# Designing a minibinder for a Pantoea tail fiber assembly protein

The target was a tail fiber assembly protein from Pantoea, possibly a single domain of it.

Target sequence: MSEDKAGIVEGSGTEPVAAYESRYFVAVNERLYVDAMLIAFTQSDADSYAAQGLAELSQAEFESVGPDCQLIRGRVVKGPPLVPVLSEEASRAILSARIRDASKKIQMLTDAAELDMAQEGDSERLTAWKKYRVSLSQSDISAPLSDWLVSPD

Starting binder: MKKEELEKLYEEAEEILEEMDEGEITIEEFREKADEVLDKLKKSVNPYVQYRMDNYFKYFIDGENGSDEQIVEAYKILIKNGFKLAEELMQ

Modelled complex:
């Protein structure tokens, strides 16, 4: 009766009684780098991920996955740095999104100033965001992504 | 992003987690606040780091099938890993 499940982590450790215990999965690319992390909240999700060929990890292993990790023979290891190659389309999309975000910030700061509702330091923030947006618009999209400017905030 | 700014954002994230653990906010309020902190983190780093984060966390997306406890635990993992990833990639 109770002996096989002597209240260890198997029996007692699943005492979140009626709750399905989350299960943790990763996908790897053809070079075995982890490129997706999924958490199954239900048995149906877990079955689906397993059917897709995703590898199940313990929670501790899953949480140990960081940048440039590989799954080799069932173990998470840190591999050589993998520098992603962005397509021109992906780079342009990131640039456009950053310009759009800067424009929203500038508009809000400008509106606040116009309505005499500016907060302390807003003038400096507005200048910084304007400089950032100009710099983005002048950026060479063919330059390495790591060289791109970081937003003021 | 400066290290000091990253630390302040992490403190914001920890406060949100504590509010949820103490029952001070609803699961819906928690998700909104947690998503906002992660969005701030992604937008506060250079585009290379942002791209890595978007692809790294792409797949913890919808907690619609999970219990509140499962969703909160998943967000704790996502937040912890997101800050870890940002810190490592920013050097």
């Amino acid at each position: 009766m109770s002996e096989d499940k002597a209240g260890i982590v198997e029996g007692s450790g699943t005492e979140p009684v009626a709750a399905y215990e989350s299960r943790y999965f990763v996908a790897v690319n053809e070079r075995l780098y982890v490129d997706a992390m999924l958490i199954a909240f239900t048995q149906s999700d877990a079955d689906s991920y397993a059917a897709q060929g995703l590898a199940e990890l313990s929670q501790a292993e899953f949480e140990s996955v960081g940048p440039d990790c590989q799954l080799i023979r069932g173990r998470v290891v840190k591999g050589p740095p993998l520098v992603p190659v962005l397509s021109e389309e992906a780079s342009r999309a990131i640039l456009s999104a950053r310009i759009r975000d800067a424009s929203k910030k500038i508009q809000m700061l400008t509106d606040a100033a116009e309505l005499d509702m500016a907060q302390e330091g807003d003038s400096e923030r507005l200048t910084a965001w304007k400089k950032y947006r100009v710099s983005l618009s002048q950026s060479d999209i063919s330059a390495p992504l790591s060289d791109w400017l970081v937003s003021p905030d | 992003m400066k290290k000091e700014e990253l630390e302040k954002l992490y403190e914001e994230a920890e406060e949100i987690l504590e509010e949820m653990d103490e029952g001070e906010i609803t699961i819906e309020e928690f998700r909104e606040k947690a998503d906002e902190v992660l969005d701030k983190l992604k937008k506060s780093v250079n585009p290379y780091v942002q791209y890595r984060m978007d692809n790294y966390f792409k797949y913890f997306i919808d907690g619609e099938n999970g219990s509140d406890e499962q969703i909160v635990e998943a967000y704790k993992i996502l937040i912890k890993n997101g800050f870890k990833l940002a810190e490592e990639l920013m050097q």

All structures and binding effects here were computed, not measured, and may be mistaken.

Mutant 1. Changing leucine 89 to valine appeared to compromise predicted binding relative to the template (the best design so far, initially the starting binder). Leu89, in the binder's fourth helix, had rested against target Pro67. Valine made no steady contact, probably because it was too short to reach the ring.

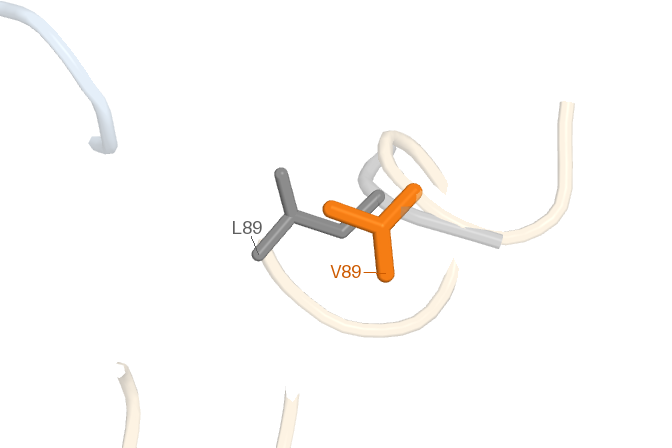
Leucine 89 to valine, with the old binder overlaid on the new pose, the old side chain gray and the new orange; target residues, blue in close-ups, lie too far away to appear. Each close-up shows one of several predicted models, with close polar atoms joined by dashes; only those that persist from model to model count as bonds in the text.

Mutant 2. The binder bearing methionine 20 to arginine, tyrosine 59 to asparagine and glycine 66 to alanine was predicted to underperform the template. Position 20 stayed off the interface, and Ala66 met target Phe41. In the third helix, Asn59 traded packing on target Leu38 for contact with Ala36 and a hydrogen bond to the Asp35 backbone. No single change could be blamed.

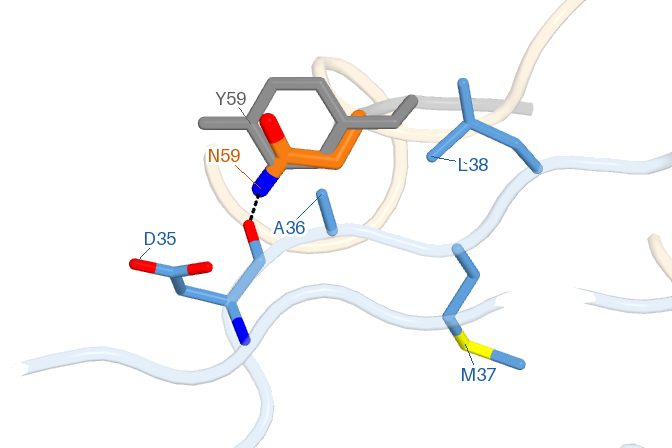
Tyrosine 59 to asparagine, beside target Asp35, Ala36, Met37 and Leu38.

Mutant 3. The asparagine 81 to tyrosine variant had modelled binding on par with the template's. In the fourth helix, Asn81 had only grazed the target, whereas the ring lay against target Met37, Val65 and Gly66. Added bulk alone apparently bought nothing, and the change was dropped.

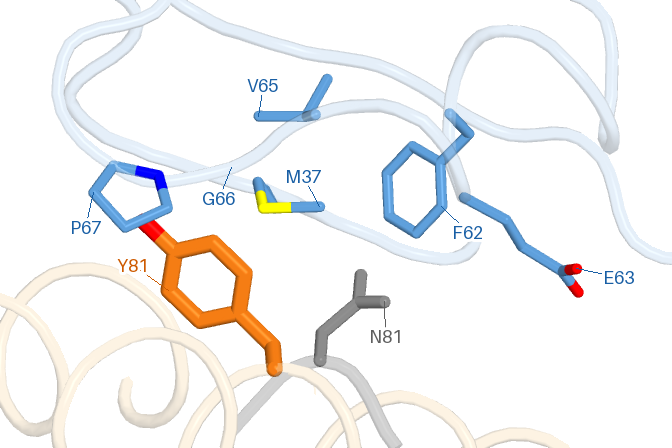
Asparagine 81 to tyrosine, near target Met37, Val65 and Gly66.

Mutant 4. Changing asparagine 81 to glutamine and leucine 85 to phenylalanine seemed to help predicted binding greatly. The longer Gln81 reached target Glu63, while Phe85 covered target Gly66 as well as Pro67. Flat aromatic rings fit well over glycine and proline, a plausible explanation, although neither change was tested alone. Binder Tyr56 also gained contacts with target Val34 and Asp35. This mutant became the template.

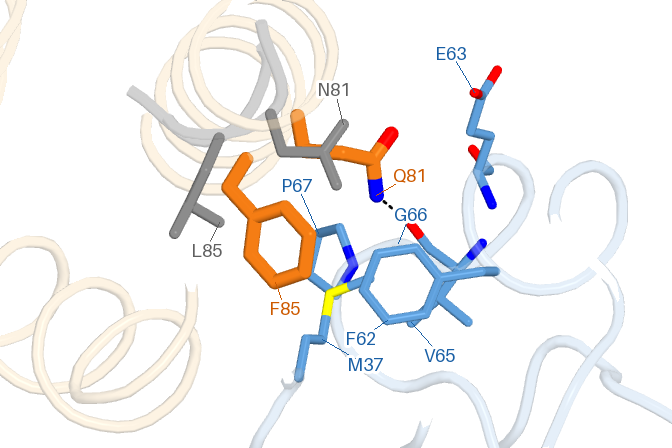
Asparagine 81 to glutamine and leucine 85 to phenylalanine, near target Glu63, Gly66 and Pro67.

Mutant 5. In the models, asparagine 46 to aspartate appeared to boost binding. This loop residue had only brushed target Arg98, but with a negative charge it formed a salt bridge there. The pose shifted, and binder Lys43 lost its salt bridge to target Asp101, while binder Pro47 gained packing on Ala97. The new charge pair probably outweighed the losses, and the change was carried forward.

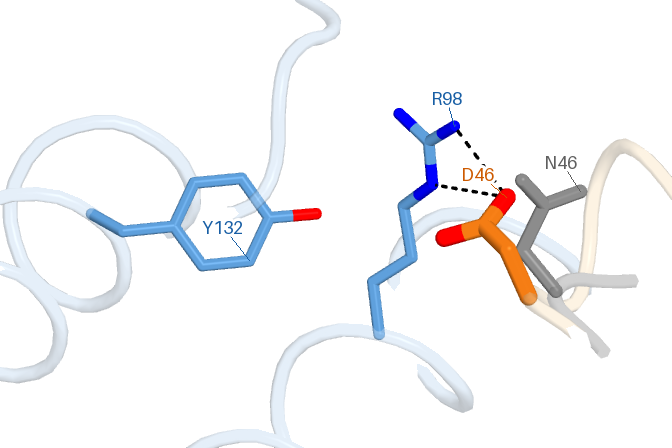
Asparagine 46 to aspartate, with target Arg98 and Tyr132 and the old binder overlaid on the new pose.

Mutant 6. The binder bearing lysine 3 to leucine, tyrosine 56 to valine and tyrosine 59 to aspartate outperformed the template in the predictions. Position 3 remained off the interface. Val56 gave up target Leu82 but packed along Asp35, Ala36 and Met37, forming a backbone hydrogen bond with Met37, while Asp59 met target Leu38. Smaller side chains may have let the binder approach this target strand more closely. All three changes entered the template.

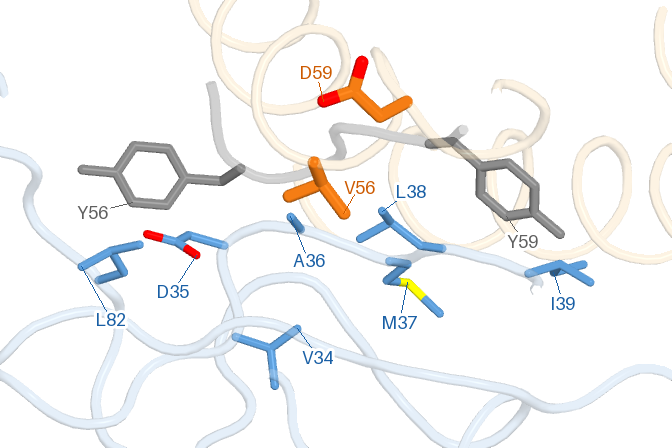
Tyrosine 56 to valine and tyrosine 59 to aspartate, along target Val34 to Ile39 and near Leu82.

Mutant 7. For the variant combining phenylalanine 30 to methionine, lysine 40 to arginine and glutamate 88 to alanine, computed binding was weaker than the template's. Neither second-helix position held the target, and Ala88 still touched target Pro67. Binder Arg52, however, lost its salt bridge to target Asp68, so the cost may have been indirect.

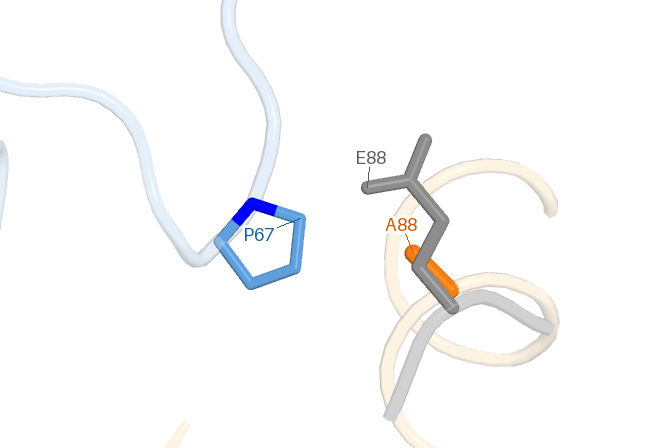
Glutamate 88 to alanine, beside target Pro67, with the old binder overlaid on the new pose.

Mutant 8. Together, proline 47 to methionine, phenylalanine 60 to valine and glycine 63 to lysine seemed to hurt predicted binding. Met47 exchanged target Arg98 for Ala93, and Lys63 found no partner. In the loop, Val60 kept its backbone bond to target Ile39 but lost Phe62, suggesting that the larger ring had filled this hydrophobic patch better.

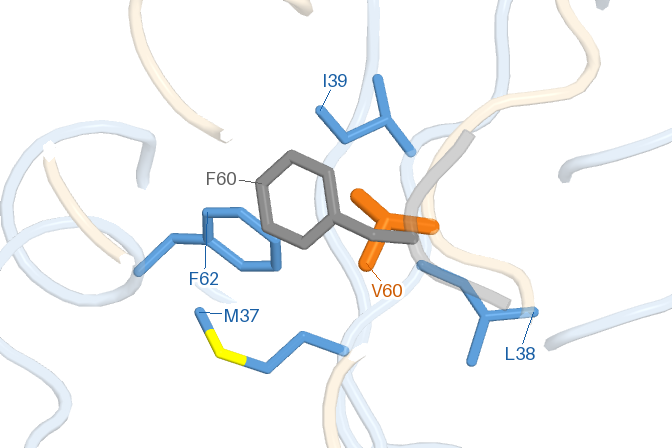
Phenylalanine 60 to valine, among target Met37, Leu38, Ile39 and Phe62.

Mutant 9. Changing arginine 52 to alanine, valine 56 to glutamine and aspartate 59 to histidine appeared to compromise modelled binding severely. Arg52 had bridged to target Asp68, hydrogen-bonded to the Pro67 backbone and packed on Leu82; alanine did none of these. Gln56 left the target strand for Leu82, and His59 lost target Leu38. Several third-helix anchors thus vanished together.

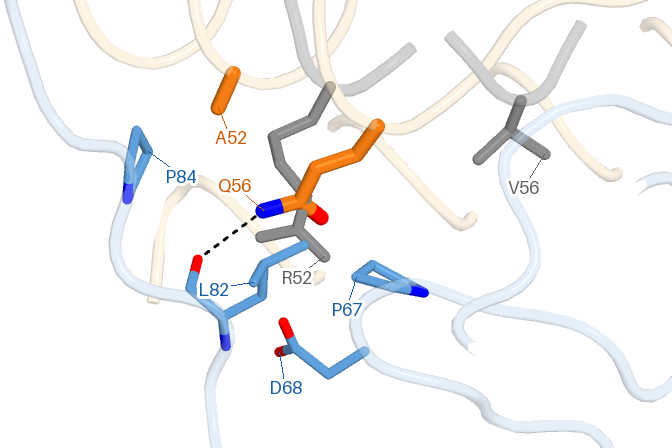
Valine 56 to glutamine and arginine 52 to alanine, near target Pro67, Asp68, Leu82 and Pro84, with the old binder overlaid on the new pose.

Mutant 10. The binder bearing tyrosine 48 to isoleucine, valine 56 to glutamate and phenylalanine 85 to tyrosine was predicted to fall short of the template. Ile48 lost the ring's packing on target Pro84, Ile94 and Leu145. Glu56 bonded to the target Ala36 backbone but no longer packed on the strand, and Tyr85 lost target Met37 and Val65. Each change thinned nonpolar contact, and any could have contributed.

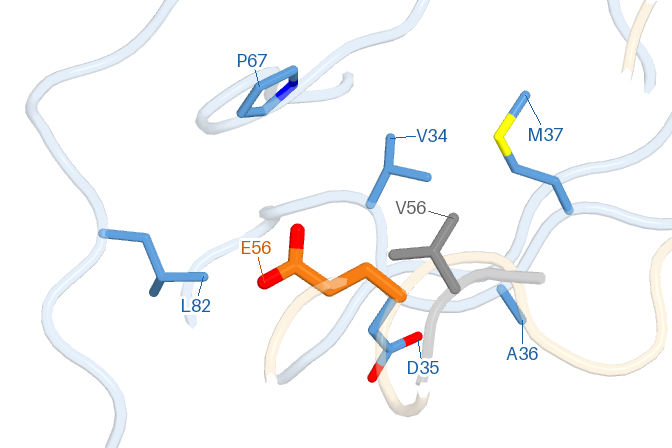
Valine 56 to glutamate, near target Asp35, Ala36 and Met37.

Mutant 11. The variant with tyrosine 51 to phenylalanine and glutamine 81 to aspartate had weaker predicted binding than the template. Phe51 kept target Leu86 and Ile94 but lost Ala90. Gln81 had come to pack on target Met37 and bond to the Val65 backbone; the shorter Asp81 did neither. It also placed a negative charge beside target Glu63, probably an unfavorable pairing.

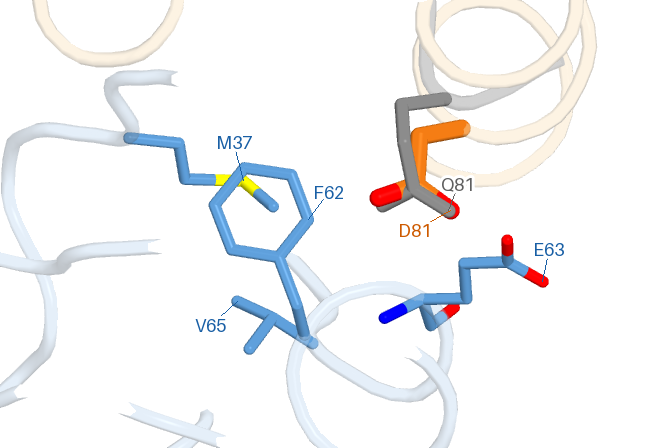
Glutamine 81 to aspartate, with target Met37, Phe62, Glu63 and Val65.

Mutant 12. Glutamate 64 to aspartate, serine 67 to asparagine and alanine 74 to serine together seemed to hurt computed binding. Neither altered loop residue held the target. Ser74 still met target Phe41, but binder Ile71 lost that contact. A hydroxyl may have suited this aromatic surface less well than alanine's methyl group.

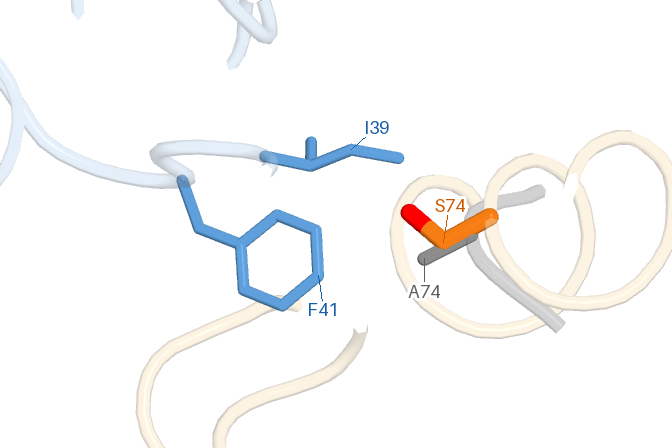
Alanine 74 to serine, near target Ile39 and Phe41.

Mutant 13. Lysine 84 to alanine appeared to weaken binding in the models. From the fourth helix, Lys84 had hydrogen-bonded to the backbone of target Glu63 and Ser64, where carbonyl oxygens could accept its charged amine. Alanine offered neither reach nor a side-chain donor, and binder Gln81 and Phe85 also slipped off target Met37.

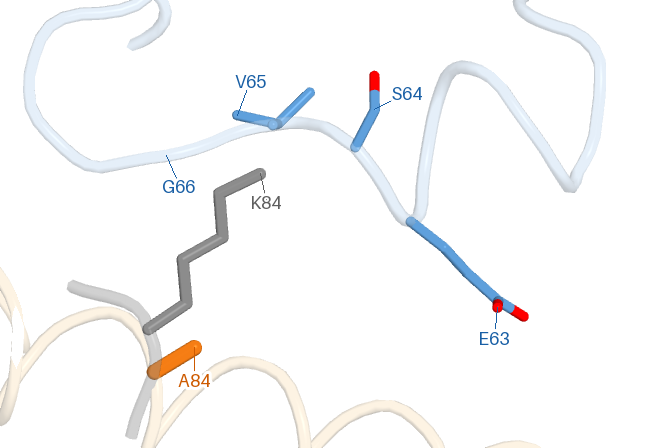
Lysine 84 to alanine, beside target Glu63, Ser64, Val65 and Gly66.

Mutant 14. The binder bearing glutamate 64 to arginine was predicted to perform like the template. Glu64 had only skimmed target Asp45, whereas arginine formed a salt bridge with it, hydrogen-bonded to Tyr49 and the Ile39 backbone, and packed on Phe41. Binder Asp59, Phe60 and Ile61 each lost a contact, however, perhaps cancelling the gain. The template was retained.

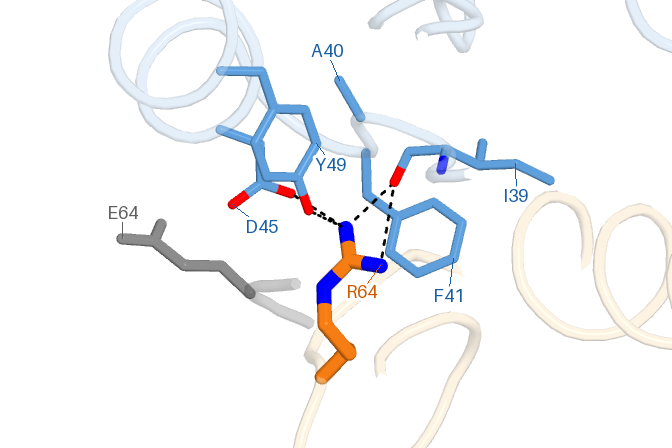
Glutamate 64 to arginine, with target Ile39, Phe41, Asp45 and Tyr49 and the old binder overlaid on the new pose.

Mutant 15. For the phenylalanine 57 to tryptophan variant, modelled binding was weaker than the template's. Both rings at this third-helix position merely grazed target Met37, so local contacts did not explain the result. The extra bulk may have disturbed the fourth helix, where Lys84 lost its bond to target Glu63 and Phe85 left Met37.

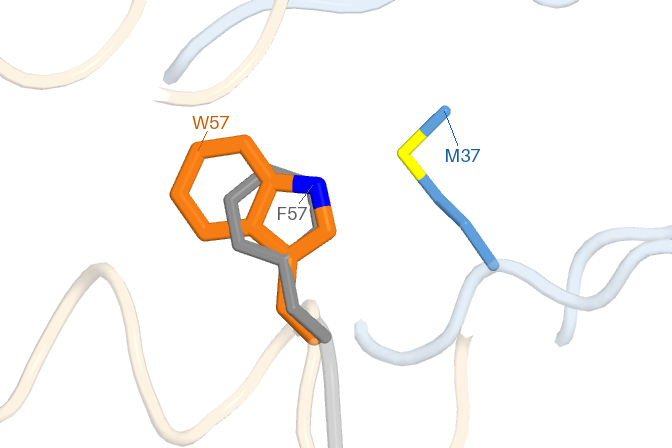
Phenylalanine 57 to tryptophan, near target Met37.

Mutant 16. Arginine 52 to lysine, glutamate 64 to glutamine and lysine 84 to glycine together seemed to hurt predicted binding. Lys52 kept the salt bridge to target Asp68 but moved its backbone partner from Pro67 to Leu82, and Gln64 made no steady contact. Gly84, like alanine earlier, lost the bonds to target Glu63 and Ser64, so lysine 52 was not necessarily at fault.

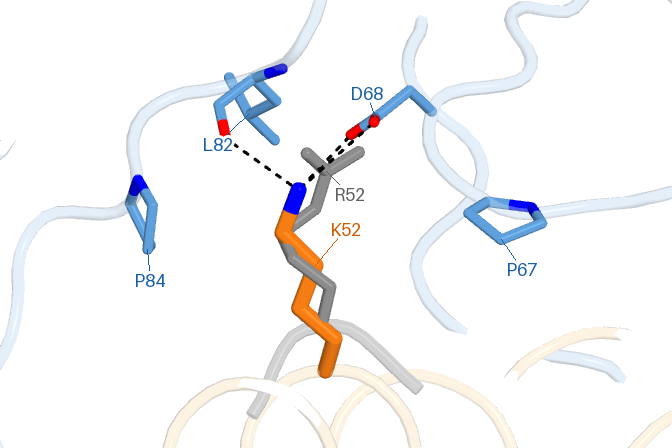
Arginine 52 to lysine, with target Pro67, Asp68, Leu82 and Pro84.

Mutant 17. Changing aspartate 46 to asparagine and phenylalanine 85 to proline appeared to compromise computed binding badly. Asn46 gave up the salt bridge to target Arg98. Pro85 kept only target Pro67, losing Met37, Val65 and Gly66, and lacking an amide hydrogen it may also have distorted its helix. The pose shifted, and binder Pro47 and Tyr48 left target Ile94.

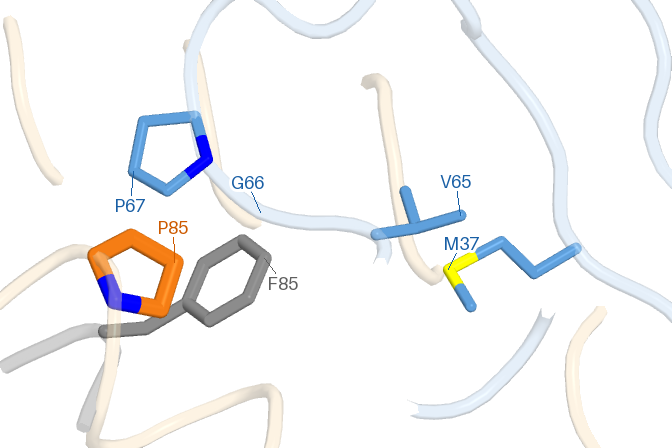
Phenylalanine 85 to proline, with target Met37, Val65, Gly66 and Pro67.

Mutant 18. The binder bearing proline 47 to asparagine underperformed the template in the predictions. At the start of the third helix, Pro47 had packed on target Ile94, Ala97 and Arg98; asparagine kept only Ala97. A compact nonpolar ring probably fitted this helical surface better than a polar amide.

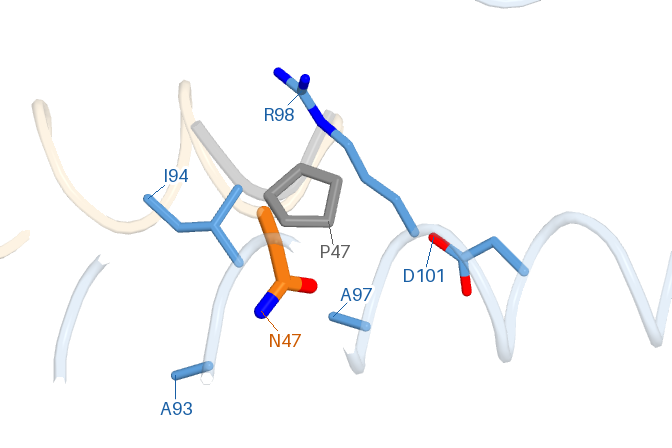
Proline 47 to asparagine, near target Ile94, Ala97 and Arg98.

The best design overall was mutant 6, predicted to bind far better than the starting binder. It carried Leu3, Asp46, Val56, Asp59, Gln81 and Phe85.

Final binder: MKLEELEKLYEEAEEILEEMDEGEITIEEFREKADEVLDKLKKSVDPYVQYRMDNVFKDFIDGENGSDEQIVEAYKILIKQGFKFAEELMQ

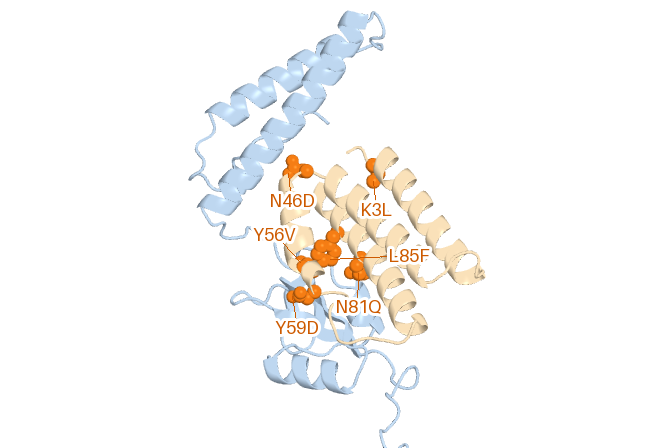
The whole final complex, with the target pale blue, the binder pale orange and the side chains that differ from the start as orange spheres.

The predictions favored a binder that held three regions of the target. At the target helix carrying Ile94 and Arg98, they favored an acidic binder residue 46 and proline at 47, with aromatic rings at 48 and 51 alongside. At target Asp35 to Phe41, they favored a small nonpolar residue at 56, phenylalanine at 60 and alanine at 74. At target Glu63 to Asp68, they favored hydrogen-bond donors with reach (Arg52, Gln81 and Lys84) and hydrophobic cover from Phe85 and Leu89. Support was most direct for positions 46, 47, 84 and 89, where single changes altered predicted binding; the other preferences rested on combined changes.

The predictions disfavored shortening side chains that only just reached the target, making the nonpolar contacts polar, and enlarging position 57. An acid at 81 and a proline at 85 were also suspect. Extra contacts, as with Tyr81 and Arg64, did not by themselves improve predicted binding.